# Nanobody swaps against a Leeuwenhoekiella transcriptional regulator

Target, a transcriptional regulator from Leeuwenhoekiella (possibly one domain of it): MKAPSKKPNLSPYERYLLSALAYGVPVGKLPVILEFYSIEANSIGIVDKHLRSLRKKFNCKTNTQLVYELRNRVVALDLEGIGLRTLGFENPE

Starting nanobody, numbered sequentially along its chain: QVQLVESGGGLVQAEGSLRLSCLVSGDIDSIYILGWYRQAPGKQREFVARISSGGRTKYADSVRGRFTISKDNSKKTLYLQMGSLQPEDTAVYYCRLVSYNSYWGQGTQVTVSS

This is the structural model for those sequences.
Amino acid sequence: MKAPSKKPNLSPYERYLLSALAYGVPVGKLPVILEFYSIEANSIGIVDKHLRSLRKKFNCKTNTQLVYELRNRVVALDLEGIGLRTLGFENPE
Amino acid sequence: QVQLVESGGGLVQAEGSLRLSCLVSGDIDSIYILGWYRQAPGKQREFVARISSGGRTKYADSVRGRFTISKDNSKKTLYLQMGSLQPEDTAVYYCRLVSYNSYWGQGTQVTVSS
């Protein structure tokens, strides 16, 4: 009955969206993540469409559920290089 | 409302140098990507270089070692220093800002003669 276990691949787009959500990146900043990783079709409307498609594909109701179900697919992100670390810790001057 | 205005394009001989500038005006988030793209006649627009608000840079392979992206936060200006220019670098160069929204400049023409 069992073929060798192969997890379905995520596109680079899907993987970066998932990973950014897992790091707690707000949805409104997902375009910045995608641009940083050279994914140019990254308008917020396109991001929303891909998030909806991912949730449907994995039968999830929320982005939080999606992250939990796919937690083993999360990859490291260079949040310091992107500049996201400064949002949480520094005076904005 | 954000506006991007490129300048510094022109005609230059092969092996020459040119510096492009992009003035960013309006309110932007502290987290963003600024970059340069280019489009030659009859070709798709292509990535040239980007710099994040955190200072991390990336270059297209075709320009690595010849072009340098930088920004001056106090002047709200993005730069592209282009060296060792070749005729295949001829294109309209566009400034791009990605944040919540994304913005494009109007472009500046760079023409490299042989």

All structures and binding effects here are computed, not measured.

## I31H + S99A

The starting design is the first reference, the best design so far. Its I31, in CDR1, packs against target K29, G83, L84 and L87, while S99, in CDR3, only grazes target G28, K29, P31 and V32. By the model's reckoning, I31H + S99A is a far weaker binder than the reference. No reliable pose emerges. Histidine's polar ring may suit the leucines poorly, but neither swap can be blamed individually.

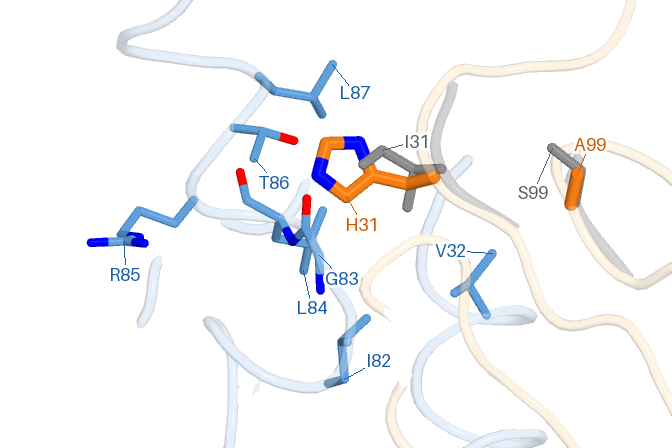
I31H + S99A overlaid on the earlier pose near target G83, L84 and L87, with old side chains gray, new ones orange and target residues blue. Only one of the repeated predictions is pictured each time, with dashes for its possible hydrogen bonds; the description keeps to bonds found in a majority of the models.

## I31V

This candidate shortens binder I31, which lies against target K29, G83, L84 and L87. I31V likely makes the binder tighter and enters the reference. Valine touches target K29, V32 and L84, suggesting that a smaller hydrophobic group settles more comfortably here.

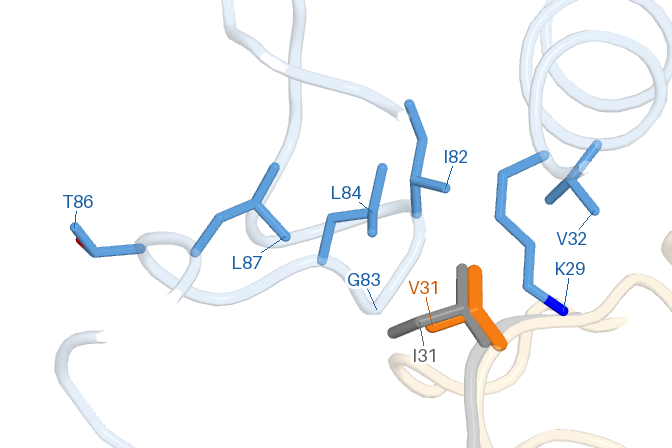
I31V with target K29, V32 and L84.

## R96K

Binder R96, in CDR3, forms a salt bridge with target E35. The predicted effect of R96K on affinity is beneficial, and the swap is kept. Lysine preserves the bridge and also packs against E35, while binder Y37 regains a contact with target E40. The slimmer cation may fit this acidic patch better.

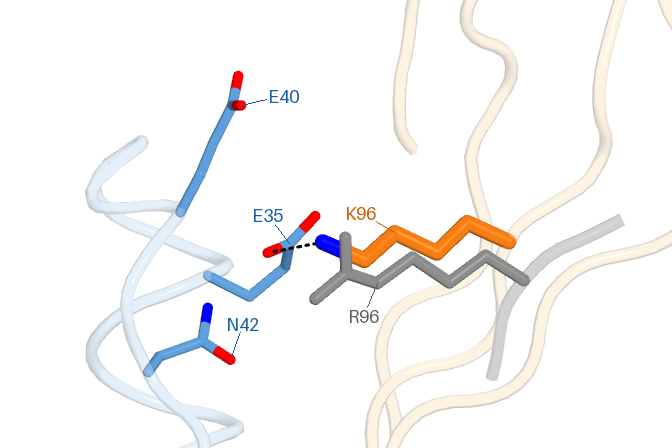
R96K with target E35, E40 and N42.

## I33V

Binder I33, in CDR1, rests on target V32, E35 and F36, along a helix. The binder bearing I33V is expected to engage the target about as tightly as the reference, which keeps I33. Valine retains E35 and F36, so reaching V32 apparently adds little.

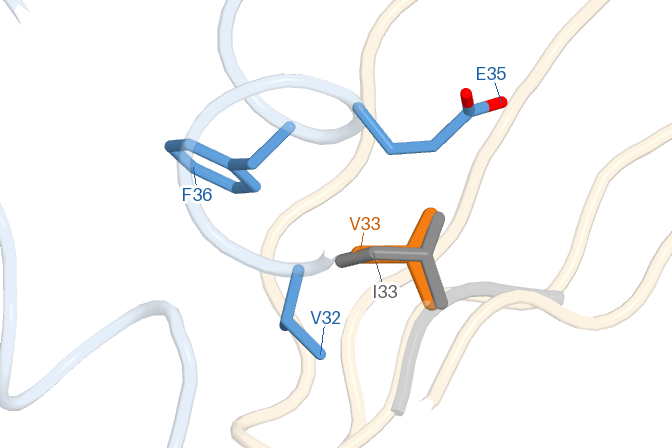
I33V with target V32, E35 and F36.

## R50V + S52N

In CDR2, binder R50 packs on target F36 and hydrogen-bonds to its backbone. Binder S52 sits against target F36 and I82 and hydrogen-bonds to the G81 backbone. The model rates R50V + S52N far weaker than the reference and finds no convincing pose. Valine cannot make arginine's side-chain hydrogen bond, and asparagine may crowd the site; either could be responsible.

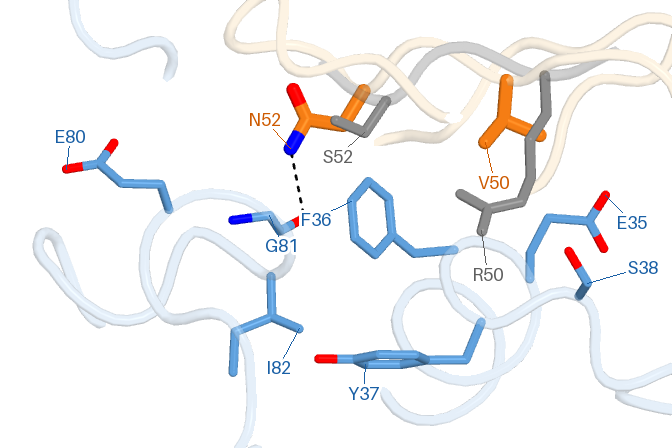
R50V + S52N with target F36, G81 and I82.

## D29Y

Binder D29, in CDR1, pairs with the positive charge of target K29. D29Y likely makes the binder much looser than the reference. Without a dependable pose, the cause is uncertain: tyrosine removes the charge and also adds considerable bulk.

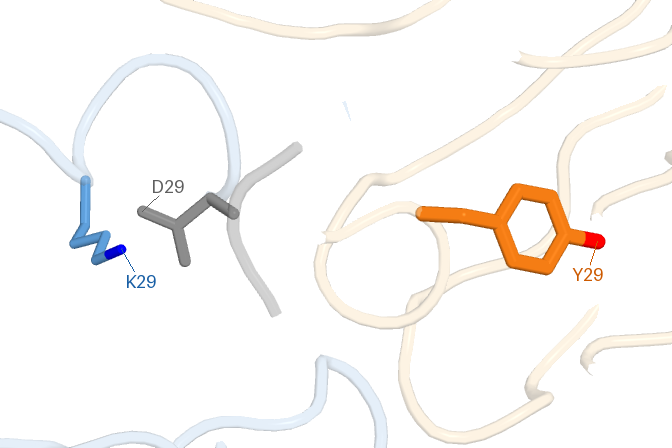
D29Y overlaid on the earlier pose beside target K29.

## I33D + S52R

Binder I33 covers target V32, E35 and F36, and binder S52 meets target F36, G81 and I82. The computed effect of I33D + S52R is severely detrimental, and the binder cannot be placed with confidence. Aspartate may repel target E35, and arginine may overfill serine's space, but the pair leaves these explanations unresolved.

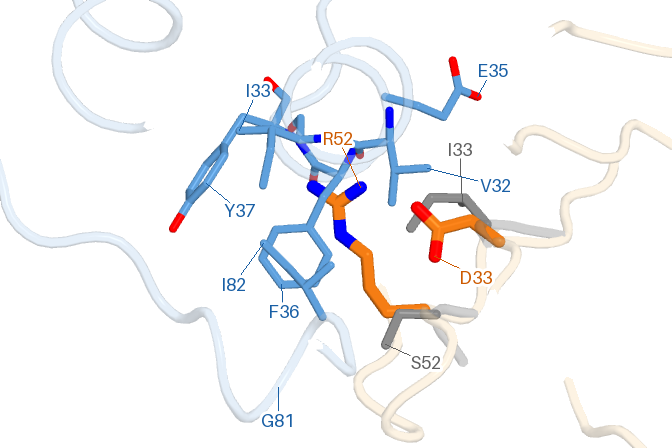
I33D + S52R overlaid on the earlier pose near target E35, F36 and I82.

## V31N

In the reference, binder V31 contacts target V32 and L84. With V31N, the binder is predicted to engage the target far less tightly. Asparagine touches target K29 and L84 and hydrogen-bonds to the G83 backbone. That bond probably fails to repay the cost of stripping water from an amide in hydrophobic surroundings.

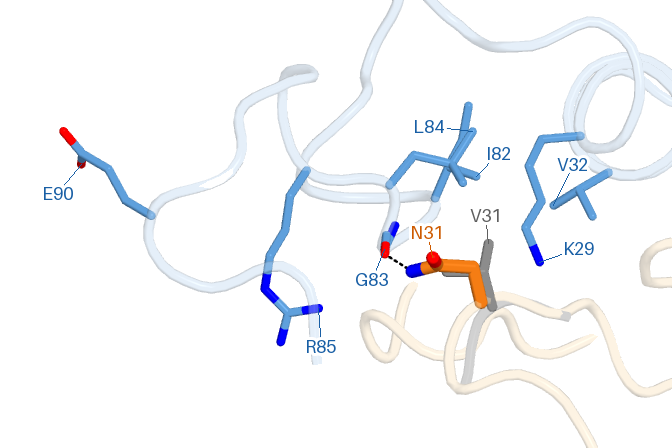
V31N with target K29, G83 and L84.

## S52N + R56Y

Binder S52 lies by target F36, G81 and I82. Binder R56, also in CDR2, packs on target F36 and G81 and forms a salt bridge with D78. By the model's reckoning, this candidate binds far more weakly than the reference. No credible pose results. Crowding at 52, loss of charge at 56, or both could account for it.

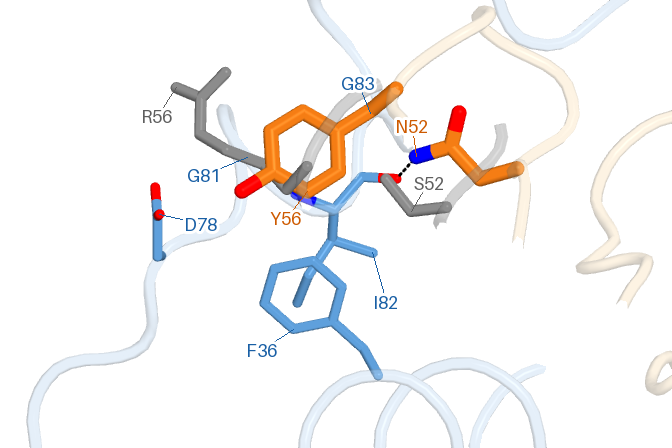
S52N + R56Y with target F36, D78, G81 and I82.

## Y100L

Binder Y100, in CDR3, spans target G28 and I44. Y100L likely loosens binding relative to the reference. Leucine keeps only G28; elsewhere, binder V98 gains contact with target V32, and binder Y37 loses target E40. Leucine may be too short to reach I44.

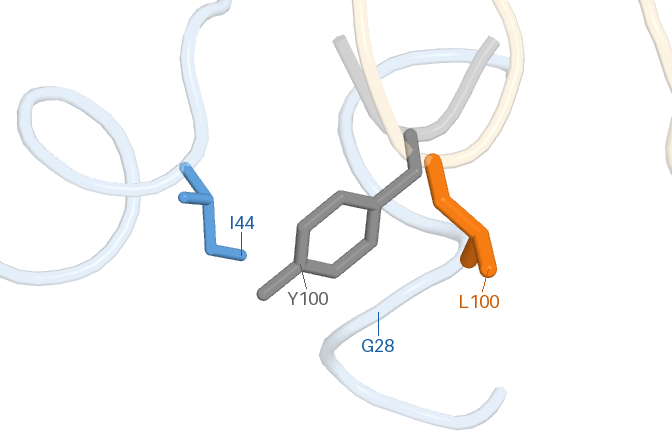
Y100L with target G28 and I44.

## S52T

Binder S52 packs on target F36 and I82 while bonding to the G81 backbone. The modelled effect of S52T on affinity is strongly detrimental. Threonine retains F36 and the G81 bond but loses I82, and binder S53 and G54 both lose their hydrogen bonds to the I82 backbone. Binder Y37 also leaves target E40, while binder V98 picks up target V32. The added methyl group seems to pry CDR2 away.

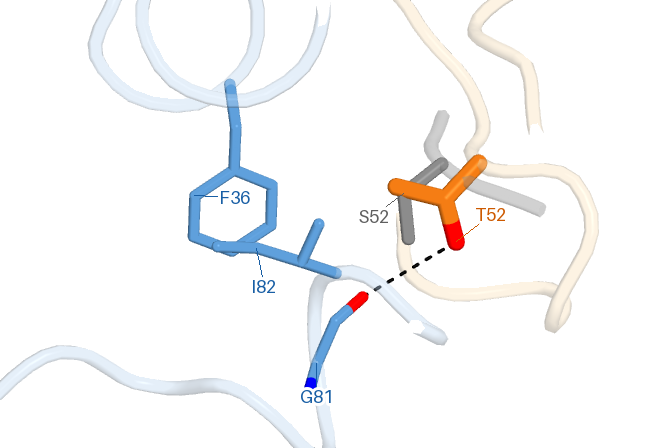
S52T with target F36, G81 and I82.

## G54A + R56K

Binder G54 shares a backbone hydrogen bond with target I82, and binder R56 contacts target F36, G81 and D78. The binder bearing G54A + R56K is predicted to engage the target more tightly and becomes the reference. Alanine trades the hydrogen bond for packing on G81, lysine preserves arginine's contacts, including the salt bridge, and binder V31 gains target G83. Closer packing may explain the gain, though neither swap is isolated.

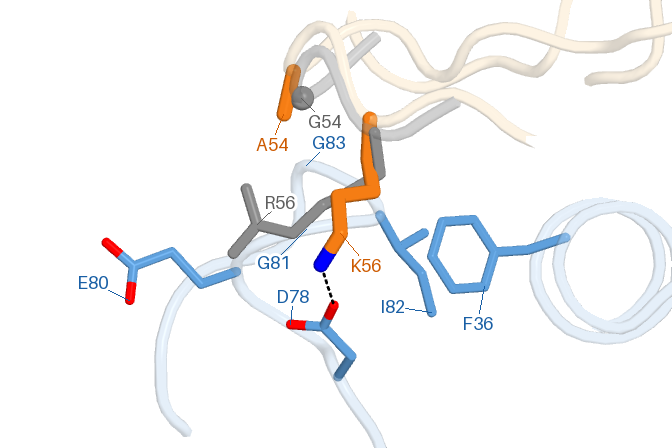
G54A + R56K with target F36, D78, G81 and I82.

## S52P

Binder S52 still sits against target F36 and I82, hydrogen-bonded to the G81 backbone. In the model, S52P is a much weaker binder than the reference and has no trustworthy pose. Proline lacks a hydroxyl and constrains the backbone, so it probably disrupts both the bond and the loop's shape.

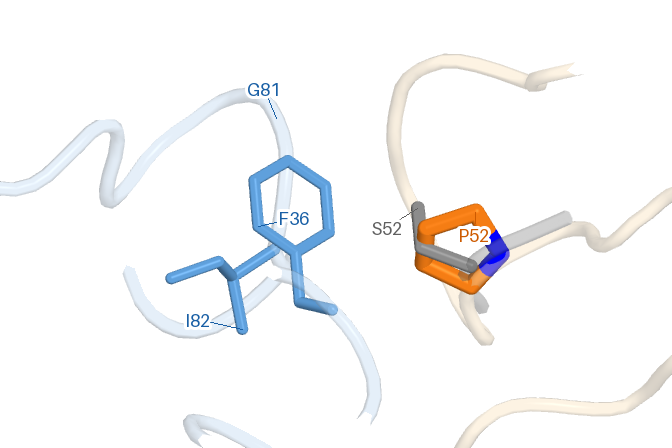
S52P with target F36, G81 and I82.

## K56D

Binder K56 lies on target F36 and G81 and pairs with D78. K56D likely makes the binder looser than the reference. Aspartate keeps the packing but puts a negative charge near D78, a plausible source of repulsion. Binder A54 also loses target G81, and binder V31 exchanges target G83 for L87.

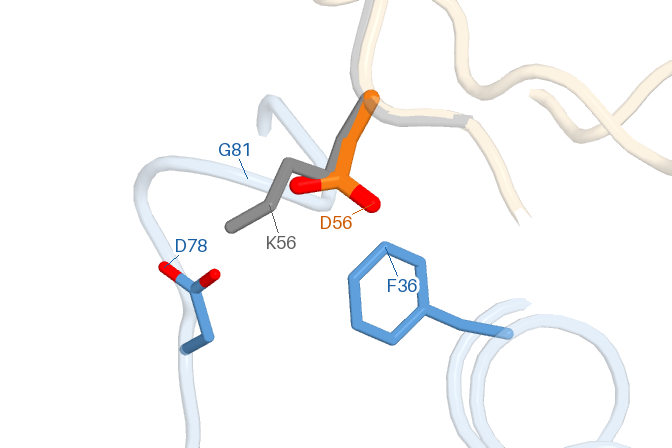
K56D with target F36, D78 and G81.

## K96R

Binder K96 packs against target E35 and forms a salt bridge with it. The expected effect of restoring arginine is detrimental, so lysine stays. Arginine keeps both interactions and adds a hydrogen bond to target N42. The contacts do not explain the decline, although it agrees with the earlier preference for lysine.

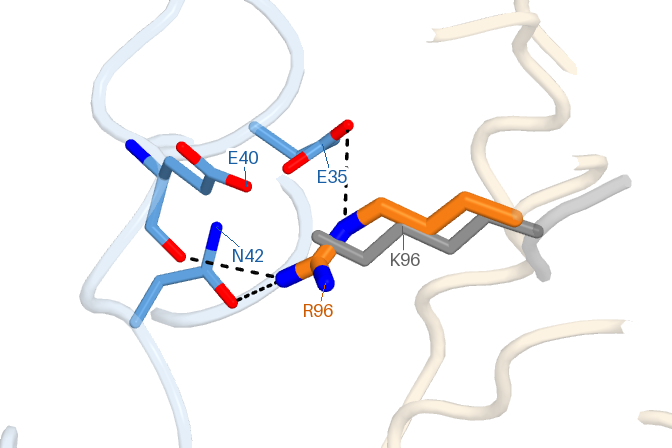
K96R with target E35, E40 and N42.

## K56S

This candidate shortens and neutralizes binder K56, which contacts target F36, G81 and D78. The binder bearing K56S is computed to hold the target less tightly than the reference. Serine still touches F36 and G81 but forms no salt bridge. Together with K56D, this suggests that the positive charge itself is valuable.

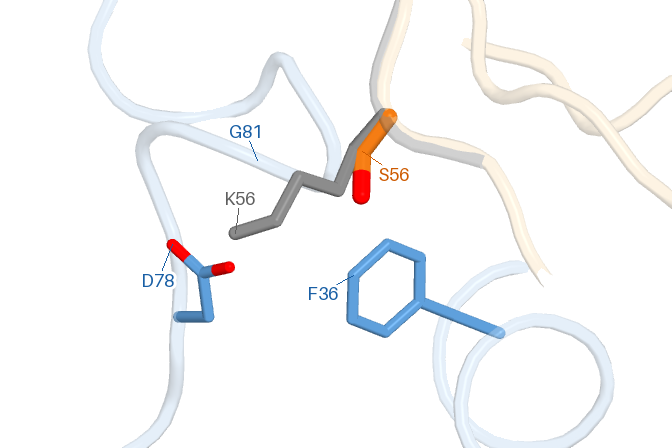
K56S with target F36, D78 and G81.

## D29S + Y100R

Binder D29 forms a salt bridge with target K29, and binder Y100 rests on target G28 and I44. By the model's reckoning, D29S + Y100R binds about as well as the reference, which is retained. Serine merely brushes K29, and arginine skims target G28, P31 and I44. The contacts leave this tolerance unexplained, but it hints that D29Y suffers more from bulk than from lost charge.

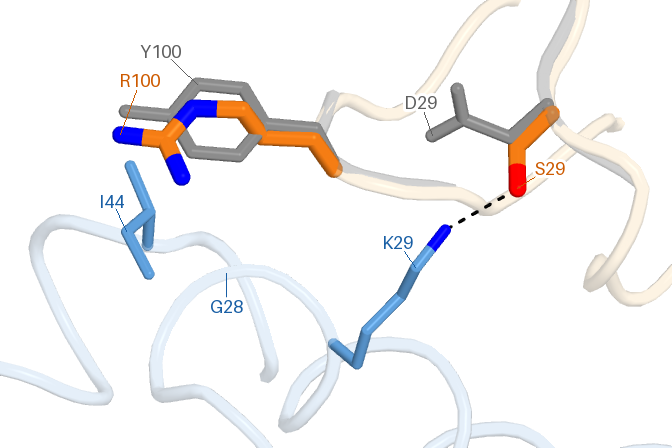
D29S + Y100R with target G28, K29 and I44.

## I33Y

Binder I33 fits against target V32, E35 and F36. I33Y likely makes the binder far looser than the reference, and no reliable pose is found. Since valine is tolerated here, the large aromatic ring probably exceeds the room beside the helix.

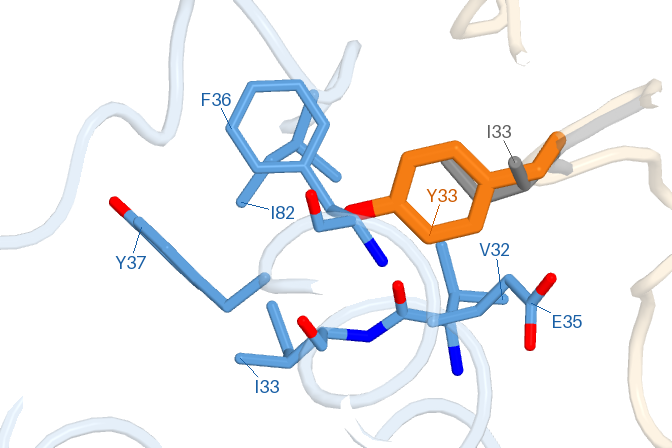
I33Y overlaid on the earlier pose near target V32, E35 and F36.

## The final design

The best design carries I31V + G54A + R56K + R96K. It is predicted to bind far better than the starting nanobody, with a confidently modelled interface.

Final sequence: QVQLVESGGGLVQAEGSLRLSCLVSGDIDSVYILGWYRQAPGKQREFVARISSAGKTKYADSVRGRFTISKDNSKKTLYLQMGSLQPEDTAVYYCKLVSYNSYWGQGTQVTVSS

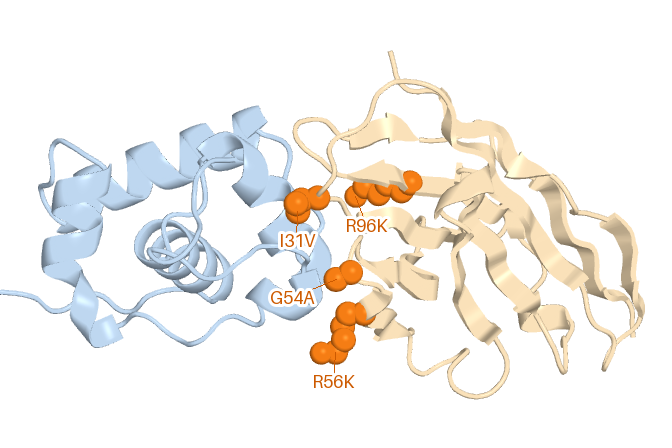
The final complex, with the target pale blue, the binder pale orange and side chains that differ from the start as orange spheres.

## What this target wants from a binder

The predictions favor compact hydrophobic side chains in CDR1: valine at binder position 31, beside target G83 and L84, and isoleucine or valine at 33, against target E35 and F36. They disfavor an amide at 31 and tyrosine at 29 or 33.

In CDR2, they favor serine at 52, whose small size and hydroxyl appear to suit target F36, G81 and I82; even threonine is costly. Alanine at 54 is favored in combination with lysine at 56. Positive charges belong opposite the target's acids, with binder K56 facing D78 and binder K96 facing E35. Aspartate or serine at 56 and arginine at 96 fare worse.

Tyrosine is preferred to leucine at binder position 100, although Y100 and D29 can be replaced together by arginine and serine with little predicted change. Binder Y37, R50, S53, K58 and V98 complete the modelled interface, but none is swapped alone, so their individual importance remains open.